Scientist: The target is an antibiotic biosynthesis monooxygenase from the Bacteroidota/Chlorobiota group: MPKPLIRIVTMTFRPECAAAFVQLFDSVSDRIRRSPGCRHLTLLRDVDHPARFTTYSVWDSQDHLDDYRATTLFETTWKETKSMFAEPPVATSYVVERSDGAITSNQPLAGT

The starting binder is a nanobody of 112 residues: EVQLVESGGGLVQAGGSLRLSCVASGITLKDNFTAWYRQPPGNERDWVATINIFGPGYADSVKGRFTVSRDNAKNTLYLQMNSLEPEDTATYYCWDLRNNIWGQGTLVTVSS

Predicted complex (target, then binder):
């Protein structure tokens, strides 16, 4: 199996938009997780910057991420998201080099 | 020119109901990301409810009591507020995220 792809996107919003972005994420996150090849999706908020968020997502491959990014779901969601930015977003893709856990699975990180 | 005009605020006893309206001109609200915010006296503006293309969403403090809706024929966003509490006292604002336009606000006062 090819190594999974980790996609990290950090977004800084205008302060008044932070709650609206979280609501947008909540309204689409299940649909994104059901995209072909999507293994995991988590939204993180910066502890020192309450309007800065990071999406952490795991994909079966770059091709799966590219296919998702070509969908109407992505296009519509991103158009709304871009309108809320205070700063340009930063996006980087990774493969796992070393790990001691389930960072690339859809298993919850907290114990069950 | 784009304008949002709120109405329907007033004085109401605790346990009562009000319906707020936000009439838009210069834009079509259909398919827009629109929201209700409120600013309690002496406090910052807080998110209340949102409609986006994926549906409505609510702040935890108003879930089950407030309902947001849109009438596309009248180009109007509504907020139905039931079971009002004194803590709901605030100026309520309509916001169109895409154009970053706020209304002038309508005051709601909930007395015990």
């Amino acid at each position: 199996m090819p190594k999974p792809l980790i996609r990290i996107v950090t977004m800084t919003f205008r302060p008044e938009c932070a709650a609206a972005f979280v609501q947008l994420f909540d309204s689409v996150s299940d649909r994104i997780r059901r995209s072909p090849g999507c293994r995991h999706l988590t939204l993180l908020r910066d502890v020192d910057h309450p309007a800065r968020f990071t999406t952490y997502s795991v994909w079966d491959s770059q091709d799966h991420l590219d296919d998702y990014r070509a969908t109407t779901l992505f296009e519509t969601t991103w158009k709304e998201t871009k309108s809320m930015f205070a700063e340009p977003p930063v996006a980087t893709s990774y493969v796992v080099e070393r790990s001691d856990g389930a960072i690339t699975s859809n298993q919850p990180l907290a114990g069950t | 020119e784009v304008q949002l005009v709120e109405s329907g605020g007033g004085l109401v006893q605790a346990g009562g109901s009000l319906r707020l309206s936000c009439v838009a001109s210069g834009i079509t609200l259909k398919d827009n990301f629109t929201a209700w915010y409120r600013q309690p006296p002496g406090n910052e503006r807080d998110w209340v409810a949102t409609i986006n293309i994926f549906g409505p969403g609510y702040a935890d403090s108003v879930k089950g009591r407030f309902t947001v809706s849109r009438d596309n024929a009248k180009n109007t966003l509504y907020l139905q507020m039931n079971s009002l509490e004194p803590e709901d006292t605030a100026t309520y604002y309509c916001w169109d995220l895409r154009n970053n336009i706020w209304g002038q606000g309508t005051l709601v006062t909930v007395s015990s």

Where do they meet?

Colleague: Mostly on the target's helices. The binder's CDR2 lays F54 against target L24, S27, V28, R31 and L73, while F33 in CDR1 covers target A20, L24 and E80. In CDR3, L97 rests on target M84, and R98 forms a salt bridge with target E80. Framework residues Y37 and W47 reach target E16, A19 and Q23. Numbering runs sequentially along each chain, without an antibody scheme. All the structures are computed, and every effect on binding is estimated from them rather than measured.

Scientist: Does G57F in the binder compromise recognition of the target?

Colleague: Yes, predicted recognition is severely compromised. G57 in CDR2 only grazes target Q23, and with phenylalanine there the binder cannot be placed reliably. The ring may not fit, or the loop may need the backbone freedom of glycine.

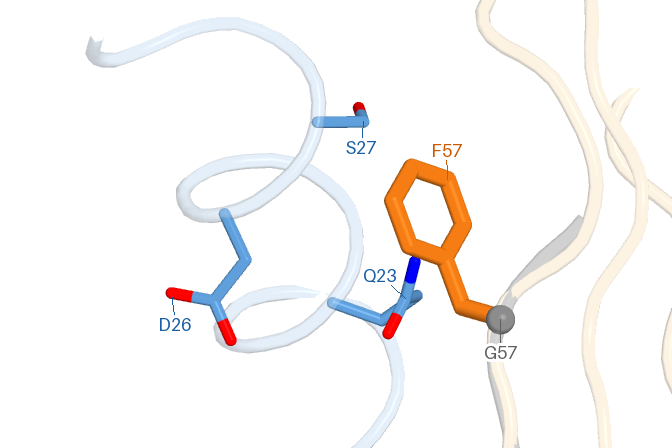
G57F overlaid on the reference pose near target Q23, D26 and S27, with the old residue gray, the new one orange and target residues blue. Each close-up shows one of several predicted models, with close polar atoms joined by dashes; the text goes by what most predictions agree on, which may be fewer bonds.

Scientist: Rank T34N with N52G against the reference, which is still the starting design. Which binds more strongly?

Colleague: The reference is predicted to bind more strongly. T34 in CDR1 has no consistent target contact, and N52 in CDR2 just brushes target Q23, L24 and S27. The mutant's placement is uncertain, and this pair alone cannot tell us which substitution is responsible.

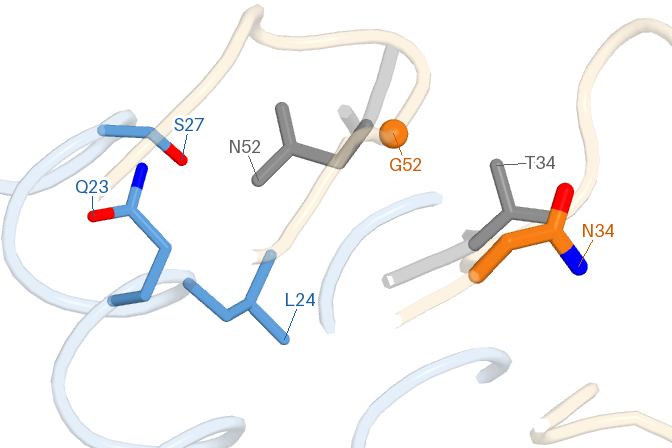
The N52G and T34N mutant, with target Q23, L24 and S27.

Scientist: I'd welcome your opinion on whether F54Y with L97F pushes affinity up or down.

Colleague: Neither direction, the predictions suggest. Binder Y54 keeps the old ring's contacts and adds a hydrogen bond to target T77. Binder F97 stays on target M84, reaches A20 and makes a backbone hydrogen bond to R14. Elsewhere, binder N52 and N100 gain packing, while binder T50 loses its contact with target Q23. Added contacts need not bring a net benefit, and neither substitution is kept.

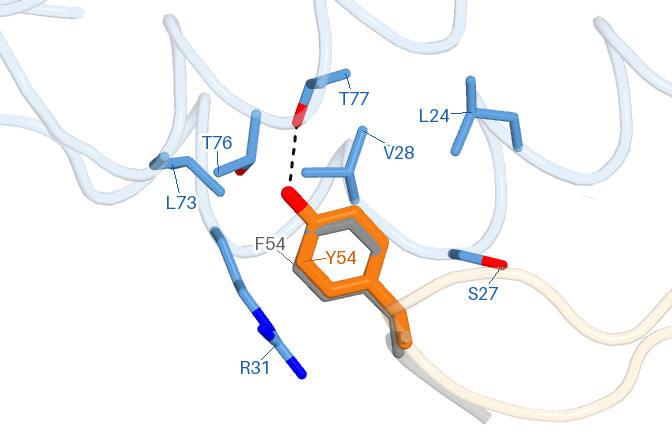
F54Y among target L24, S27, V28, R31, L73, T76 and T77.

Scientist: Does F54L, again with L97F, compromise recognition?

Colleague: Yes, the modelled loss is large, and no dependable complex emerges. The previous mutant also carries L97F, so the difference points to binder position 54. I infer that the patch around target V28, R31 and L73 needs a broad aromatic face, which phenylalanine and tyrosine supply and leucine lacks.

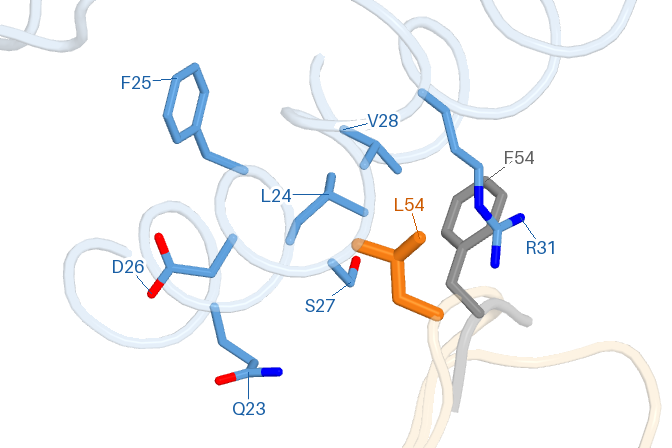
F54L overlaid on the reference pose, with target Q23 through V28 and R31.

Scientist: How does N52Q alone rank against the reference?

Colleague: The reference is expected to bind more strongly. Glutamine keeps the amide and extends it by one carbon, but the light contacts with target Q23, L24 and S27 give way to an uncertain binding arrangement. The contacts don't explain the loss.

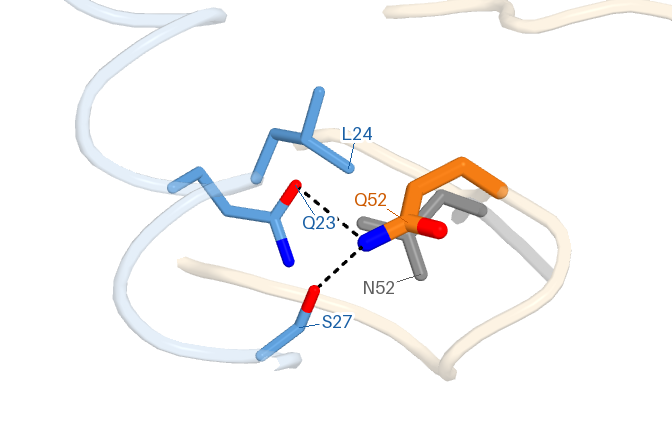
N52Q beside target Q23, L24 and S27.

Scientist: Would you say N52G by itself moves affinity up or down?

Colleague: Down, and steeply, in the prediction. Glycine removes the side chain next to target Q23, L24 and S27, and the binder finds no convincing placement. Added flexibility may unsettle the loop that carries binder F54. Even a residue with faint contacts can matter.

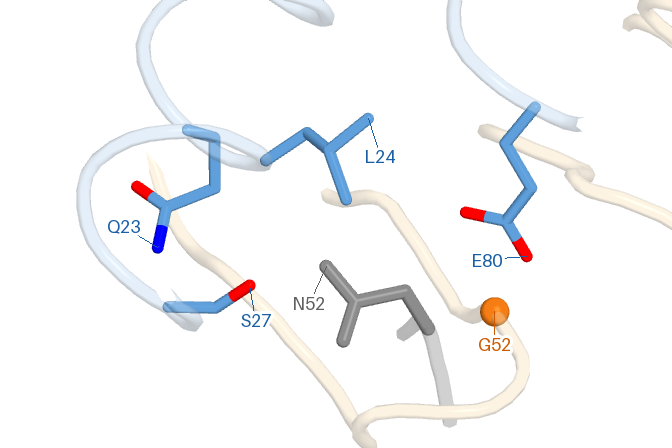
N52G with target Q23, L24, S27 and E80.

Scientist: Is recognition compromised by N52T together with L97Q?

Colleague: Yes, computed recognition is far poorer. Threonine puts a branch near the CDR2 backbone, and glutamine replaces the leucine on target M84 with a longer, polar side chain. With two substitutions and no trustworthy structure, I can't divide the blame.

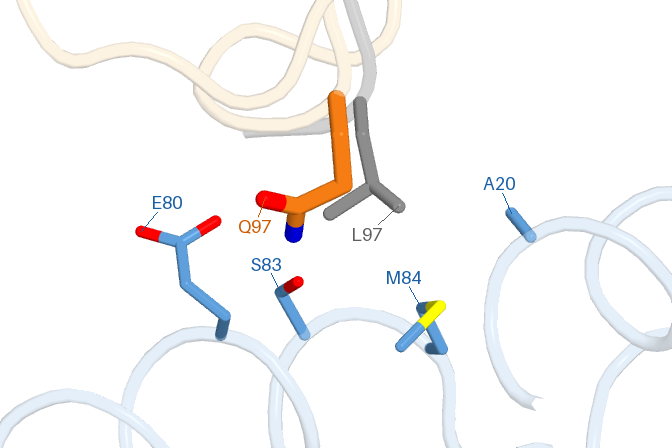
L97Q overlaid on the reference pose, with target A20, E80, S83 and M84.

Scientist: Which binds more strongly, the reference or a mutant with N52D and L97I?

Colleague: The reference, by a wide predicted margin. Aspartate brings a negative charge to binder position 52, while isoleucine moves the branch point of the side chain that meets target M84. Either could disturb the fit, but the complex is too uncertain to show how.

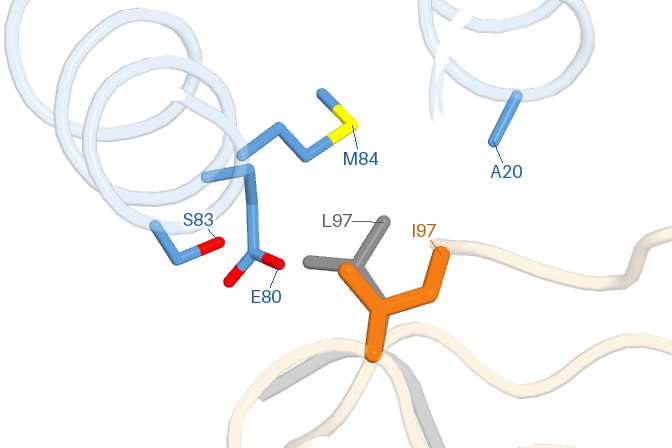
L97I overlaid on the reference pose, near target A20, E80, S83 and M84.

Scientist: What is your view of P56T with L97N: affinity up or down?

Colleague: Up, and the predicted gain is large. Binder N97 still lies against target M84, and now hydrogen bonds to both the side chain and the backbone of target E80, which leucine's side chain cannot do. Binder F33 gains a backbone hydrogen bond to that same glutamate, and binder W95 and R98 settle against target M84 and K79 respectively, though binder F54 leaves target L24. In CDR2, P56 skims target Q23, whereas T56 has no regular partner. The contacts suggest position 97 matters more, but this pair doesn't isolate it. Both substitutions go into the new reference.

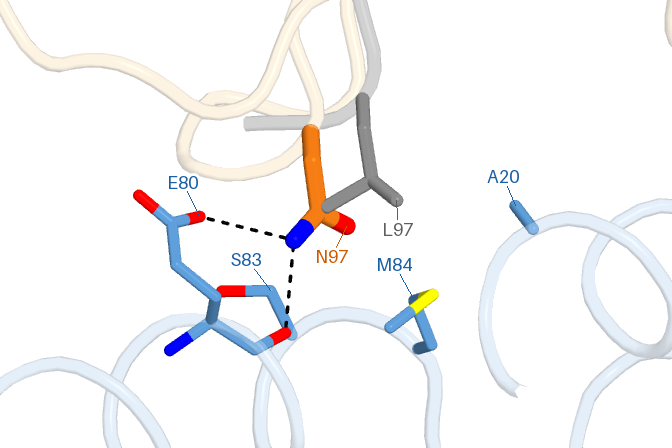
L97N with target A20, E80, S83 and M84.

Scientist: From that reference, does N97S with R98E compromise recognition?

Colleague: Yes, it is predicted to weaken. Binder S97 loses the contacts with target E80 and M84 and merely grazes S83. Binder E98 forms a salt bridge with target K79, replacing arginine's bridge to E80. Binder N52 switches its hydrogen bond from target S27 to E80, while binder F33 loses its bond to that glutamate. The new pairings apparently don't repay what is lost.

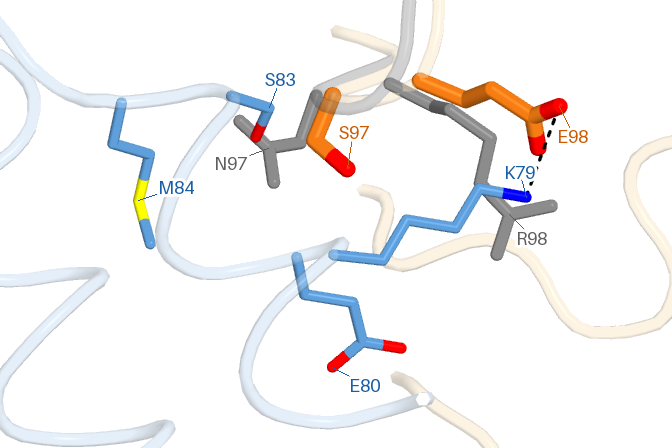
R98E and N97S with target K79, E80, S83 and M84.

Scientist: Rank R98K against the reference for me.

Colleague: The reference binds more strongly in the models. Lysine keeps the positive charge near target K79, also positive, but loses the salt bridge to target E80. Hydrogen bonds from binder F33 and N52 go too. Arginine's longer reach and forked tip probably engage the glutamate in a way that charge alone does not ensure.

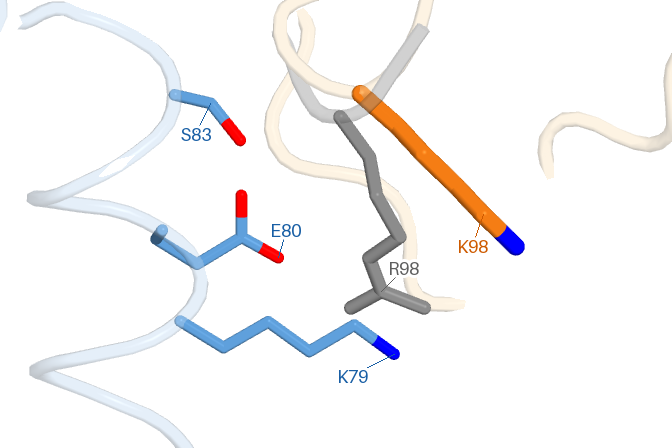
R98K near target K79, E80 and S83.

Scientist: In your opinion, does the reversion N97L push affinity up or down?

Colleague: Down, as computed. Leucine lies against target E80, S83 and M84, but asparagine's hydrogen bonds disappear, along with those from binder F33 and N52. Since binder T56 stays in place, this isolates a contribution from N97. Its short amide seems to suit this spot better than hydrophobic packing alone.

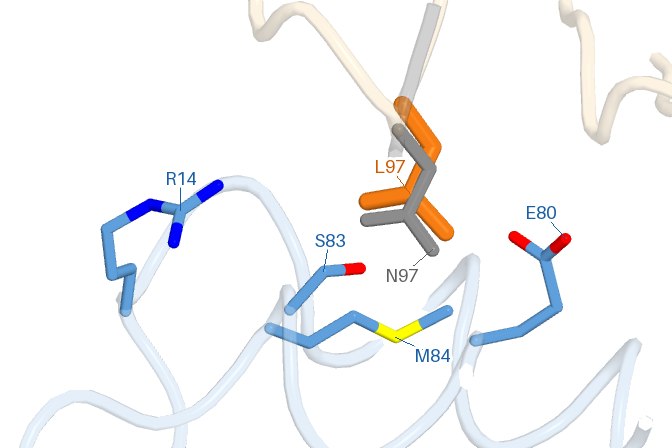
N97L with target R14, E80, S83 and M84.

Scientist: Does N52Q compromise recognition now that the binder carries T56 and N97?

Colleague: No, predicted recognition improves. In this reference, binder N52 hydrogen bonds to target S27, and glutamine reaches both S27 and Q23. Binder Y37 gains packing against target E16, although binder F33, I53 and W95 each give up an interaction. The same substitution hurts the starting design, so its value depends on its surroundings. Perhaps the intervening changes seat the binder where the longer amide is useful. This mutant becomes the reference.

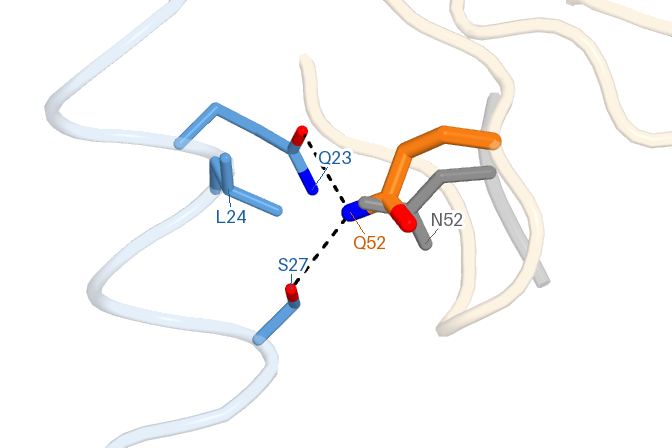
N52Q alongside target Q23, L24 and S27.

Scientist: Between G57P and that reference, which is stronger?

Colleague: The reference is predicted to be far stronger. Binder G57 still makes only glancing contact with target Q23, yet proline leaves no credible docking arrangement. Proline restricts the backbone and phenylalanine adds bulk, so both results fit a position that needs glycine's small size or flexibility.

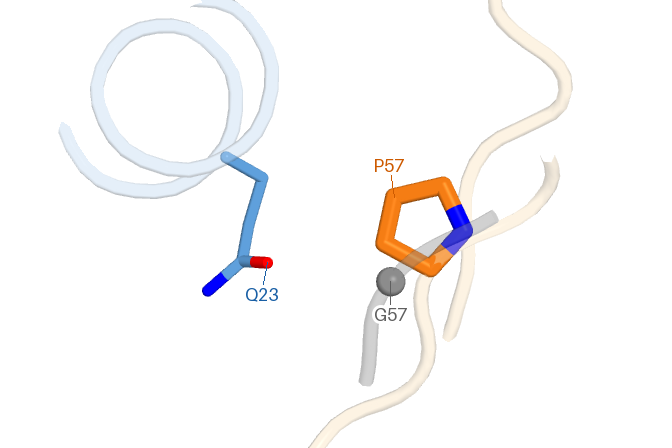
G57P next to target Q23.

Scientist: Which way do you think N97W moves affinity?

Colleague: Sharply down, according to the prediction. The compact amide that bonds to target E80 beside M84 becomes a large ring system, and the binder's position is no longer well defined. Lost hydrogen bonds and crowding are plausible causes, though phenylalanine is tolerated here in the earlier mutant with F54Y.

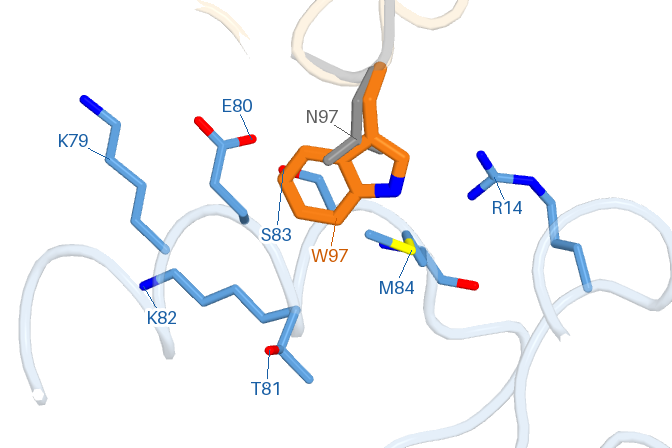
N97W overlaid on the reference pose, with target R14 and K79 through M84.

Scientist: Does D31E with I53L compromise recognition?

Colleague: Yes, modelled recognition declines. D31 in CDR1 has a marginal contact with target E80 that E31 doesn't sustain. In CDR2, L53 sits more fully against target T76 than I53 does, and binder F33 regains its backbone bond to target E80. These contacts don't account for the decline, and neither substitution is kept.

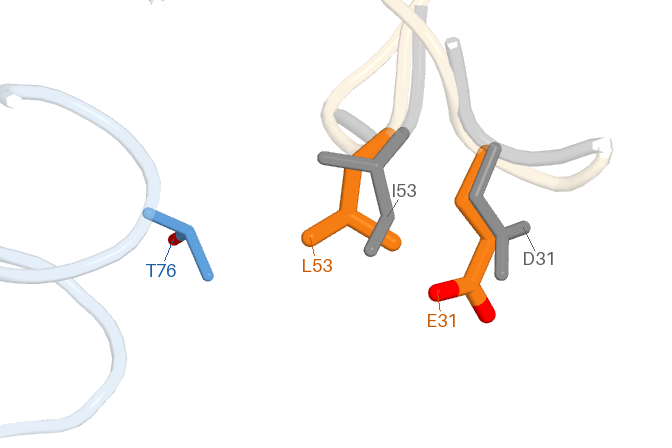
The I53L and D31E mutant, with target T76.

Scientist: Which design comes out best overall?

Colleague: The one carrying N52Q, P56T and L97N. It is predicted to bind far better than the start, with a confidently modelled interface: EVQLVESGGGLVQAGGSLRLSCVASGITLKDNFTAWYRQPPGNERDWVATIQIFGTGYADSVKGRFTVSRDNAKNTLYLQMNSLEPEDTATYYCWDNRNNIWGQGTLVTVSS

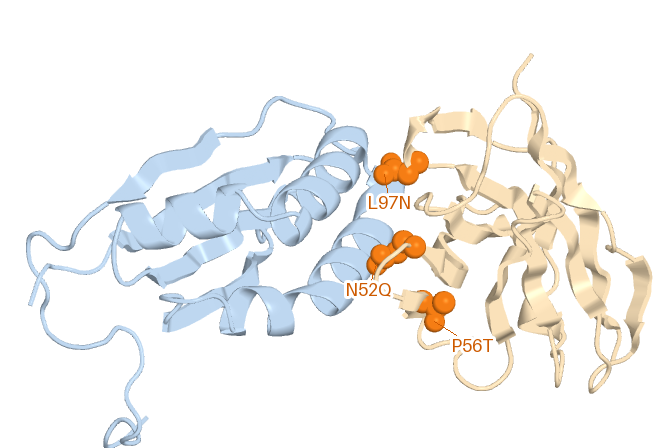
The whole final complex, with the target pale blue, the binder pale orange and the N52Q, P56T and L97N side chains as orange spheres.

Scientist: So what does this target want from a binder?

Colleague: The predictions favor well-matched polar partners for target E80: asparagine at binder position 97, which also covers target M84, and arginine at 98. They favor an aromatic ring at binder position 54, against target V28, R31, L73 and T76. Once binder T56 and N97 are present, they favor glutamine at 52 to link target Q23 and S27. In the final model, the backbone of T56 also bonds to target Q23, and binder F33, Y37, W47, T50, W95 and N100 supply further contacts, though alternatives to those six are untested.

In the binder, the predictions argue for keeping glycine at 57, and for avoiding glycine at 52, leucine at 54, leucine or tryptophan at 97, and lysine at 98. Even a conservative substitution needs judging in the design that will carry it.